Designing a minibinder against S-adenosylmethionine decarboxylase

The target is the S-adenosylmethionine decarboxylase proenzyme from Pseudomonadota: MNAPALPCPAVLGHHLLADLQGVASDLLADAALVERVLYQAAQAAGATVVDARFRHFGPGLGVTGVLLLKESHISIHTWPEYGFAAVDVFMCGAARPELAVEVMRAAFVPRTLTLRDQARGPAPG

The starting design is an 85-residue minibinder: GRRRLSYYDRAVRRARRIARRFADRIDDLMREFFDREDLEMYERLRRSLRRNGKSDEEAAAAFLVYAAHQAGGDLEEFERAFRER

A model of the two together, with the target as the first chain:
């Protein structure tokens, strides 16, 4: 339902998909670090964390985690055995999801980062 | 199409210059300006990056970029504060 007093934006949020390659395996297996980094990423983006769930699959193994935000979510799955992390950042409103990615890039120091930015919203017209 | 001059690339270059400029004092400066939780992050980064063939300059730079995003500050403010000590 569009508000009649304001223009209806075609874009309600941005979904950033970040693939982090060439990350030191012990960073990706450090569940406490991964969780701290995601919280700091949310804060840098101006988002508000409302819940979180992280699972570490054992010493030296990967971490999967999700932060639930008032502005949507951040998720991560790490594969220390490949030096790889798959990151999803979806945010709406005034939040800046690109800053969350920059925090994660700074913390994980990947050799390369591949980023896709997908605008999300109802179909135009 | 994602090629462009990136804030991250500029931030990393500046952070590396700061880390190099203050290399003799960088650990003392980090202890002076950052709290316990941030220092734990710095140490974890440095330890991991050393094991993976990266320099202390690279580890300090990575941390400074990370810290700049957290505080709403920028690297110029860190550089100025470091210089004044």
């Amino acid at each position: 339902m569009n508000a009649p007093a304001l223009p209806c934006p075609a874009v309600l949020g941005h979904h950033l998909l970040a693939d982090l390659q060439g990350v030191a395996s012990d960073l990706l297996a450090d569940a406490a670090l991964v969780e701290r980094v995601l919280y700091q990423a949310a804060q840098a983006a101006g988002a508000t964390v409302v819940d979180a769930r992280f699972r570490h699959f054992g010493p030296g193994l990967g971490v999967t985690g999700v932060l639930l935000l008032k502005e949507s979510h951040i998720s991560i799955h790490t594969w220390p055995e490949y030096g790889f992390a798959a990151v999803d950042v979806f945010m709406c409103g005034a939040a800046r999801p690109e800053l969350a990615v920059e925090v994660m890039r700074a913390a994980f120091v990947p050799r390369t980062l591949t980023l896709r930015d997908q605008a999300r919203g109802p179909a135009p017209g | 199409g994602r090629r462009r001059l990136s804030y991250y690339d500029r931030a990393v270059r500046r952070a590396r210059r700061i880390a190099r400029r203050f290399a003799d004092r960088i650990d003392d400066l980090m202890r002076e300006f950052f709290d316990r939780e941030d220092l734990e992050m710095y140490e974890r980064l440095r330890r991991s990056l050393r094991r993976n063939g990266k320099s202390d300059e690279e580890a300090a730079a990575a941390f400074l970029v990370y810290a700049a995003h957290q505080a709403g500050g920028d690297l110029e403010e860190f550089e100025r504060a470091f210089r004044e000590r």

The target site combines a hydrophobic patch, including Leu27, Leu33, Val103, Ala106, Ala107 and Val109, with the charged residues Asp26, Asp30, Arg36 and Glu102. The binder covers it with its third and fourth helices and part of its first. Every structure and binding effect here is computed, not measured. Each mutant is made from the baseline, the best design so far, and all mutations are in the binder.

Problem: How does Tyr8Thr/Glu37Phe look for binding?

Solution: Very poor; predicted binding deteriorates sharply. In the baseline, Tyr8 on helix 1 rests against the target's Glu102 and Arg105, and Glu37 on helix 3 grazes its Arg36. The mutant has no reliable pose. Losing either the aromatic ring or the negative charge could be responsible.

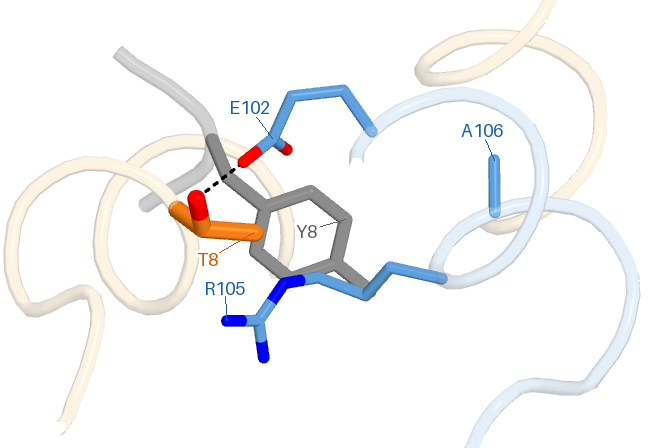
Tyr8Thr near Glu102, Arg105 and Ala106, with the old side chain gray, the new one orange and target residues blue. Throughout, dashed lines are the polar contacts of just the one model drawn; a bond that most other predictions lack is treated as absent in the text.

Problem: If you try Glu40Ile/Val65Ile, what outcome would you anticipate?

Solution: A steep predicted decline, with no dependable pose. Isoleucine cannot keep the salt bridge from Glu40 to the target's Arg36, and it may crowd the spot where Val65, on helix 4, meets the target's Ala106.

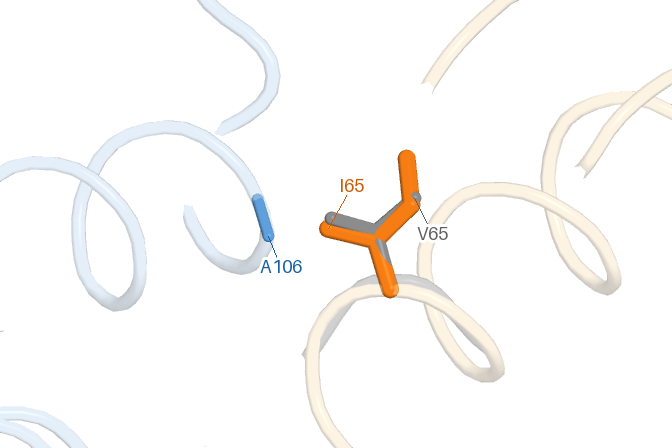
Val65Ile beside target Ala106, overlaid on the baseline pose.

Problem: Should Arg51Lys/Ala62Ile be considered a downgrade?

Solution: Yes, a large predicted downgrade, and the binder cannot be placed with confidence. Lysine retains the charge that pairs Arg51 with the target's Asp26. The likelier culprit is isoleucine, which adds bulk where Ala62, on helix 4, just reaches the target's Ala106 and Val109.

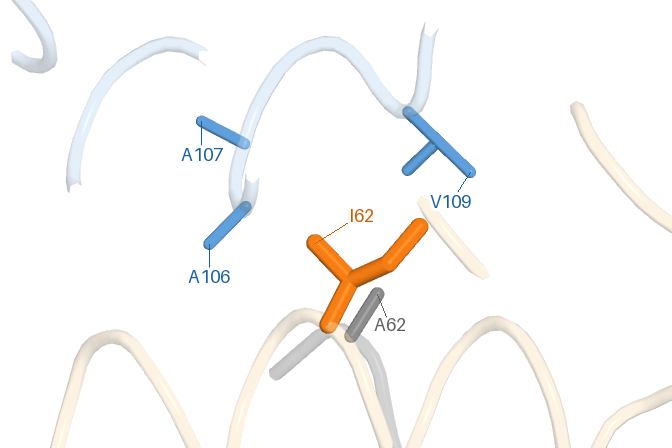
Ala62Ile near target Ala106, Ala107 and Val109, overlaid on the baseline pose.

Problem: Does Lys54Arg/His69Phe undermine what the baseline does well?

Solution: No, it is predicted to build on it. Lys54, in a loop, has no lasting target contact, whereas Arg54 hydrogen-bonds to the backbone of the target's Val109 and lies against its Arg111 despite their like charges. Phe69 keeps histidine's contacts with the target's Glu102 and Val103 and adds Ala106, plausibly suiting this largely nonpolar surface. Either mutation may help, and the gain comes even though Glu40 loses its salt bridge. Both enter the baseline.

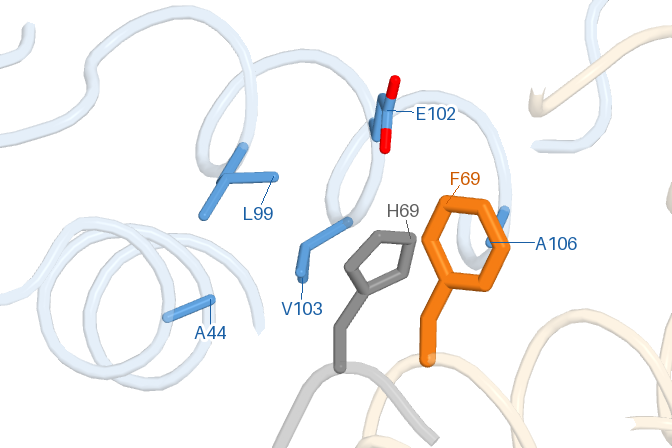
His69Phe among target Leu99, Glu102, Val103 and Ala106.

Problem: How does Tyr7Arg/Arg51Lys alter recognition of the target?

Solution: Predicted recognition improves. Tyr7 only brushes the target's Glu102, but Arg7 lies along it and forms a salt bridge, the likely source of the gain. Lys51 preserves the bridge to the target's Asp26, which strengthens the earlier suspicion of Ala62Ile. Both mutations are carried forward.

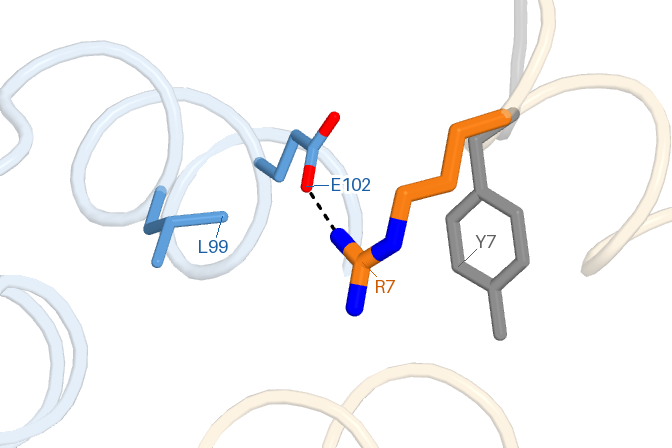
Tyr7Arg beside target Leu99 and Glu102.

Problem: Does binding go down after Gly1Tyr/Met41Ile?

Solution: Yes, it is predicted to go down. Met41, on helix 3, spans the target's Leu33 and Ala107. Ile41 keeps Leu33 but trades Ala107 for Arg36, perhaps because a shorter, branched side chain lacks the reach. Tyr1 merely skims the target's Leu115, where glycine has no steady contact.

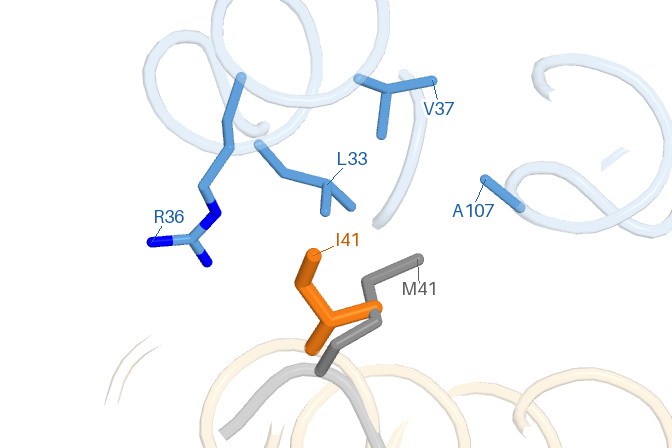
Met41Ile among target Leu33, Arg36, Val37 and Ala107.

Problem: How does Leu49Phe/Asn52Phe look for binding?

Solution: Very poor, with a large predicted loss and no trustworthy pose. On helix 3, Leu49 sits against the target's Val109 and Asn52 against its Ala24. One or both sites may lack room for a rigid ring.

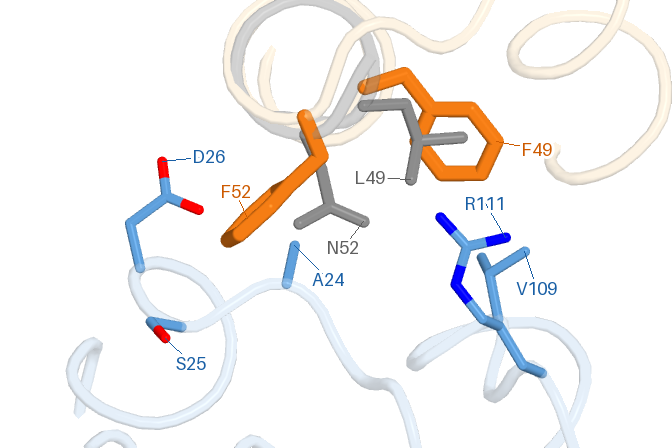
Leu49Phe/Asn52Phe near target Ala24, Val109 and Arg111, overlaid on the baseline pose.

Problem: What would you anticipate from Glu37Gln/Gln70Tyr?

Solution: A large predicted decline. Glu37 makes a backbone hydrogen bond with the target's Arg36, which neutral Gln37 hardly reaches. Tyr70 stays against the target's Gln40, as glutamine does. New contacts appear elsewhere, but the binder's Val65 and Tyr66 lose the target's Ala106 and Val103 respectively. Lost charge and looser helix 4 packing may both contribute.

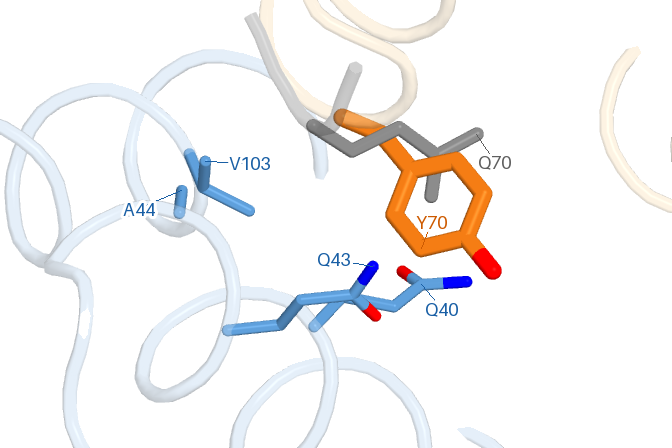
Gln70Tyr near target Gln40, Gln43 and Val103.

Problem: Is Lys51Ser/Arg54Ser a downgrade from the baseline?

Solution: Yes, a predicted downgrade. Ser51 gives up the salt bridge to the target's Asp26, and Ser54 loses both packing and the backbone hydrogen bond at its Val109. Serine seems too short for these jobs, and helix 4 also loses some packing.

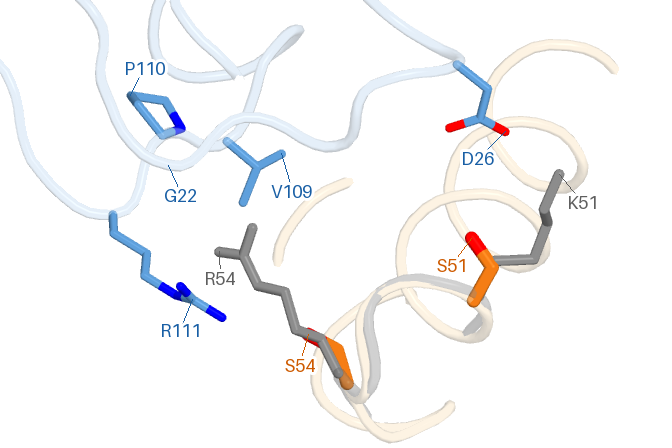
Lys51Ser/Arg54Ser near target Asp26, Val109 and Arg111.

Problem: Does Asn52Lys/Ala62Pro undermine the baseline?

Solution: Yes, severely in the prediction, which finds no convincing pose. Asn52 and Ala62 ordinarily touch the target's Ala24 and Val109 respectively. Lysine brings a positive charge near the target's Arg111, while proline may distort helix 4.

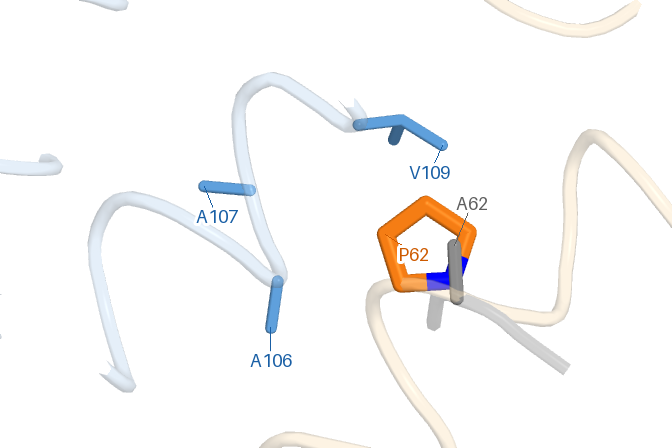
Ala62Pro near target Ala106, Ala107 and Val109, overlaid on the baseline pose.

Problem: How does Leu49Met/Tyr66Leu alter recognition?

Solution: Predicted recognition worsens greatly. Tyr66 stretches from helix 4 across the target's Gln40, Val103, Ala106 and Ala107, and leucine retains only Ala107. Met49 also loosens leucine's hold on the target's Val109. Both replacements are hydrophobic, so shape and coverage appear to matter here.

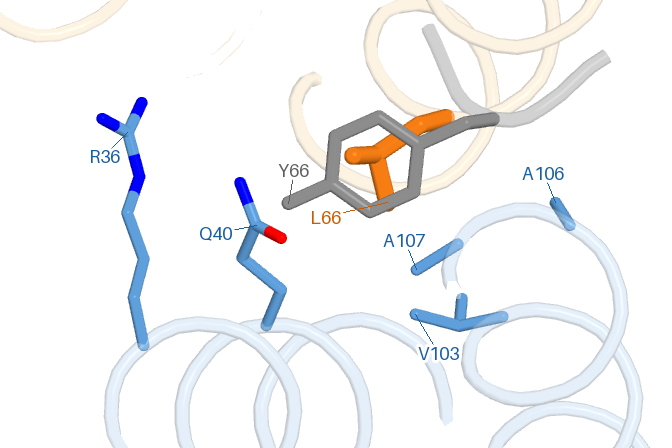
Tyr66Leu among target Gln40, Val103, Ala106 and Ala107.

Problem: After Gly1Glu/Asn52Asp, does binding drop?

Solution: No, predicted binding stays about level. Like glycine, Glu1 finds no steady partner. Asp52, similar in size to asparagine, stays on the target's Ala24 and adds a salt bridge to its Arg111. The contacts do not explain why this brings no gain, and the baseline stands.

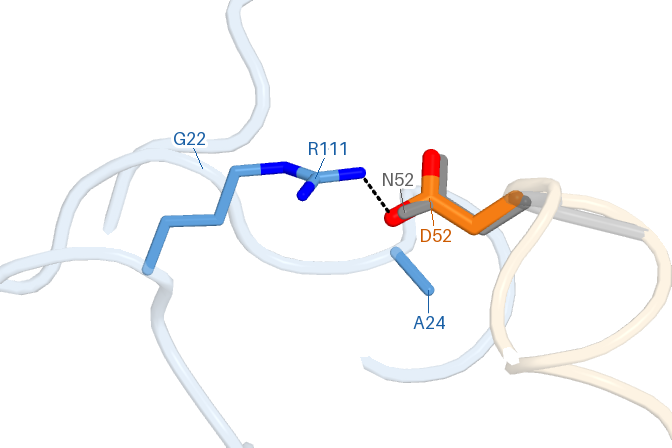
Asn52Asp near target Gly22, Ala24 and Arg111.

Problem: How does Arg7Met/Glu58Phe look for binding?

Solution: Poor; predicted binding deteriorates. Met7 abandons the salt bridge to the target's Glu102 and only brushes its Leu99. Phe58 covers the target's Val109 better than glutamate does, but the binder's Arg54 loses its hydrogen bond there and Ala62 its packing. The ring may simply displace useful contacts.

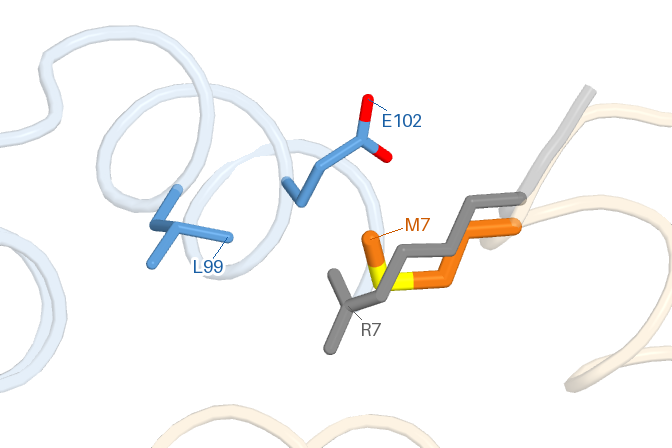
Arg7Met beside target Leu99 and Glu102.

Problem: If you try Arg7Trp/Asn52Trp, what would you expect?

Solution: A steep predicted decline, with no reliable placement. Trp7 cannot form a salt bridge with the target's Glu102, and Trp52 puts a large ring where asparagine meets its Ala24. Both echo earlier losses at these positions.

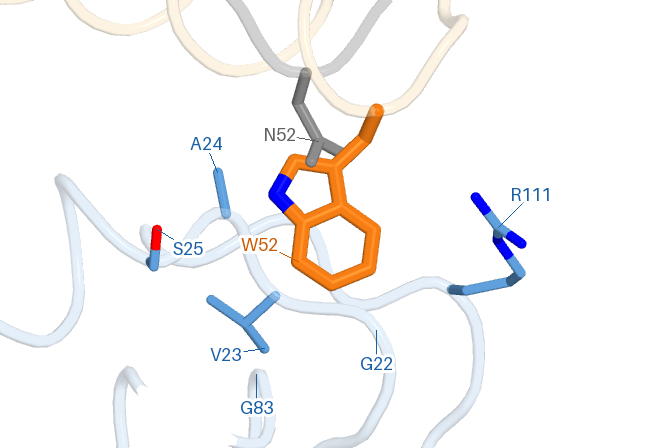
Asn52Trp near target Gly22, Ala24 and Arg111.

Problem: Should Gly1Gln/Leu5Asp count as a downgrade?

Solution: No, it is predicted to be a lateral move. Neither position near the binder's N-terminus holds a steady target contact before or after, which probably explains the tolerance. The baseline stays.

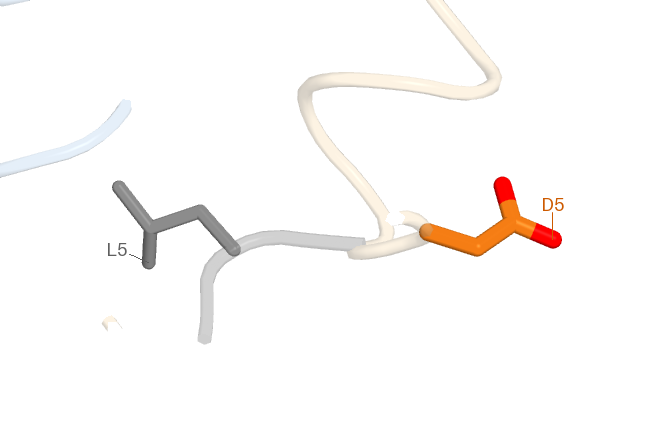
Leu5Asp, with the baseline overlaid on the mutant's pose and no target residue near enough to draw.

Problem: Does Ser48Ala/Leu75Val undermine the baseline?

Solution: No, it is predicted to build on it. Ala48 drops serine's hydrogen bond to the target's Asp26 but stays against its Leu27, while the binder's Lys51 now packs against Asp26 too. Alanine may suit both helix 3 and this hydrophobic neighbor. Position 75, on helix 5, has no steady target contact either way, so the contacts do not fully explain the gain. Both mutations join the baseline.

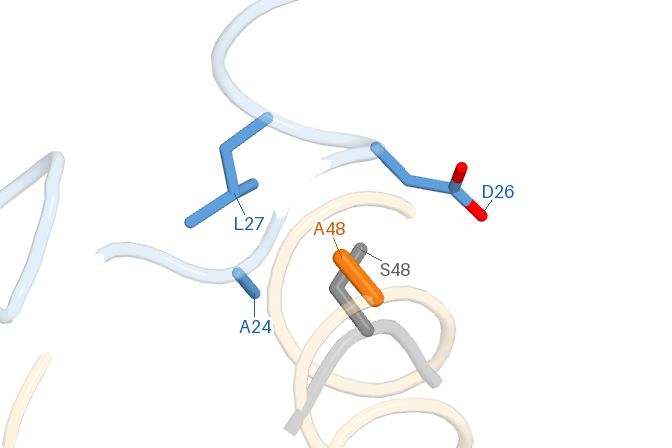
Ser48Ala beside target Ala24, Asp26 and Leu27.

Problem: How does Glu37Arg/Ala62Val alter recognition?

Solution: Predicted recognition worsens. In this baseline Glu37 forms a salt bridge with the target's Arg36, and Arg37 replaces that attraction with a like charge, despite making a backbone hydrogen bond. Val62 still touches the target's Val109, but the binder's Arg54 loses its hydrogen bond there, possibly because of the added bulk.

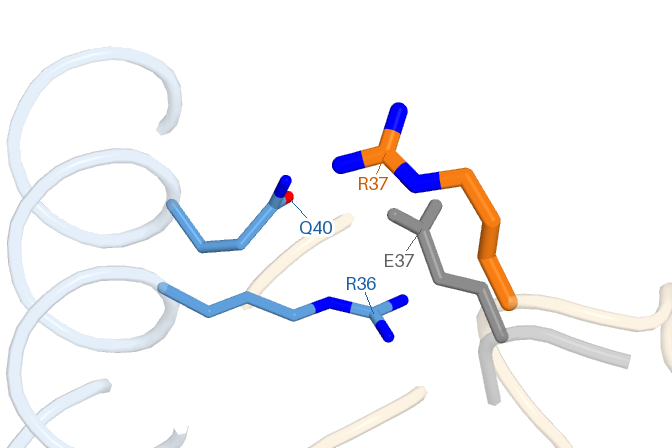
Glu37Arg near target Arg36 and Gln40.

Problem: Does binding fall after Glu37Gln/Arg44Phe?

Solution: Yes, it is predicted to fall a long way. Phe44, on helix 3, spreads over the target's Asp26, Leu27, Asp30 and Leu33 but forfeits arginine's salt bridge to Asp30. Gln37 loses the bridge to the target's Arg36, as does the binder's Asp38. Broader packing apparently cannot replace these charge pairs.

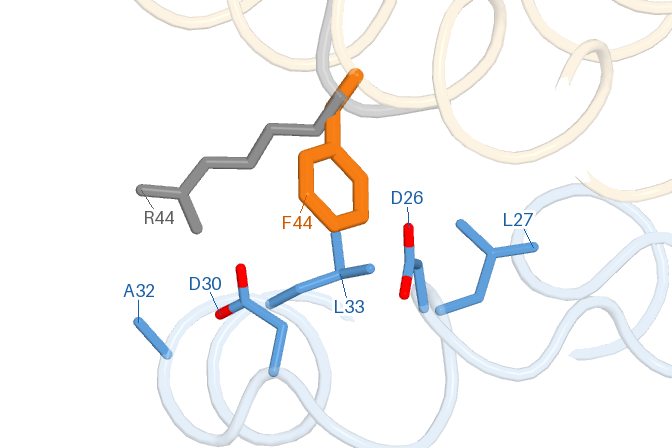
Arg44Phe among target Asp26, Leu27, Asp30 and Leu33.

Problem: How does Glu37Asp/Met41Phe look for binding?

Solution: Unremarkable, with predicted binding about unchanged. Asp37 trades the salt bridge with the target's Arg36 for a backbone hydrogen bond but remains negative. Phe41 keeps the target's Leu33 and Ala107 and adds its Val37. Both mutations may be harmless, or their effects may cancel. Neither is kept.

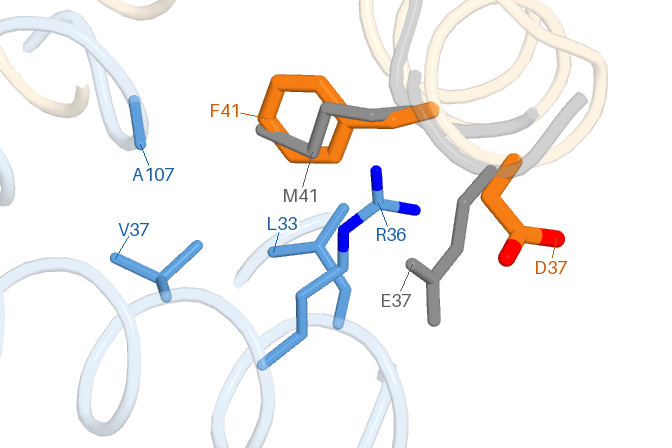
Glu37Asp/Met41Phe near target Leu33, Arg36, Val37 and Ala107.

The best design carries Tyr7Arg/Ser48Ala/Arg51Lys/Lys54Arg/His69Phe/Leu75Val and is predicted to bind far better than the start, with a confidently modelled interface: GRRRLSRYDRAVRRARRIARRFADRIDDLMREFFDREDLEMYERLRRALRKNGRSDEEAAAAFLVYAAFQAGGDVEEFERAFRER

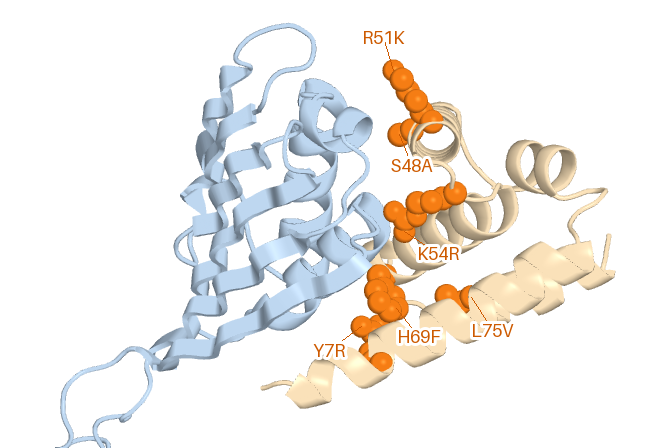
The final complex, with the target pale blue, the binder pale orange and side chains that differ from the start as orange spheres.

What does this target want? Since the mutations come in pairs, each position's role is an inference. The predictions favor a closely fitted hydrophobic center: the binder's Tyr66 across the target's Val103, Ala106 and Ala107, Phe69 beside it, methionine or phenylalanine at 41 reaching from the target's Leu33 to Ala107, and Leu49 on its Val109. Small alanines suit binder positions 48 and 62, and a compact asparagine or aspartate suits 52.

Around that center, the predictions favor complementary charges. The binder's Arg7, Arg44 and Lys51 meet the target's Glu102, Asp30 and Asp26 respectively, an acidic residue at 37 faces its Arg36, and Arg54 reaches the backbone of its Val109. They disfavor removing those charges, adding bulk at 52 or 62, placing proline at 62, and shrinking Tyr66, even when the mutant gains contacts elsewhere.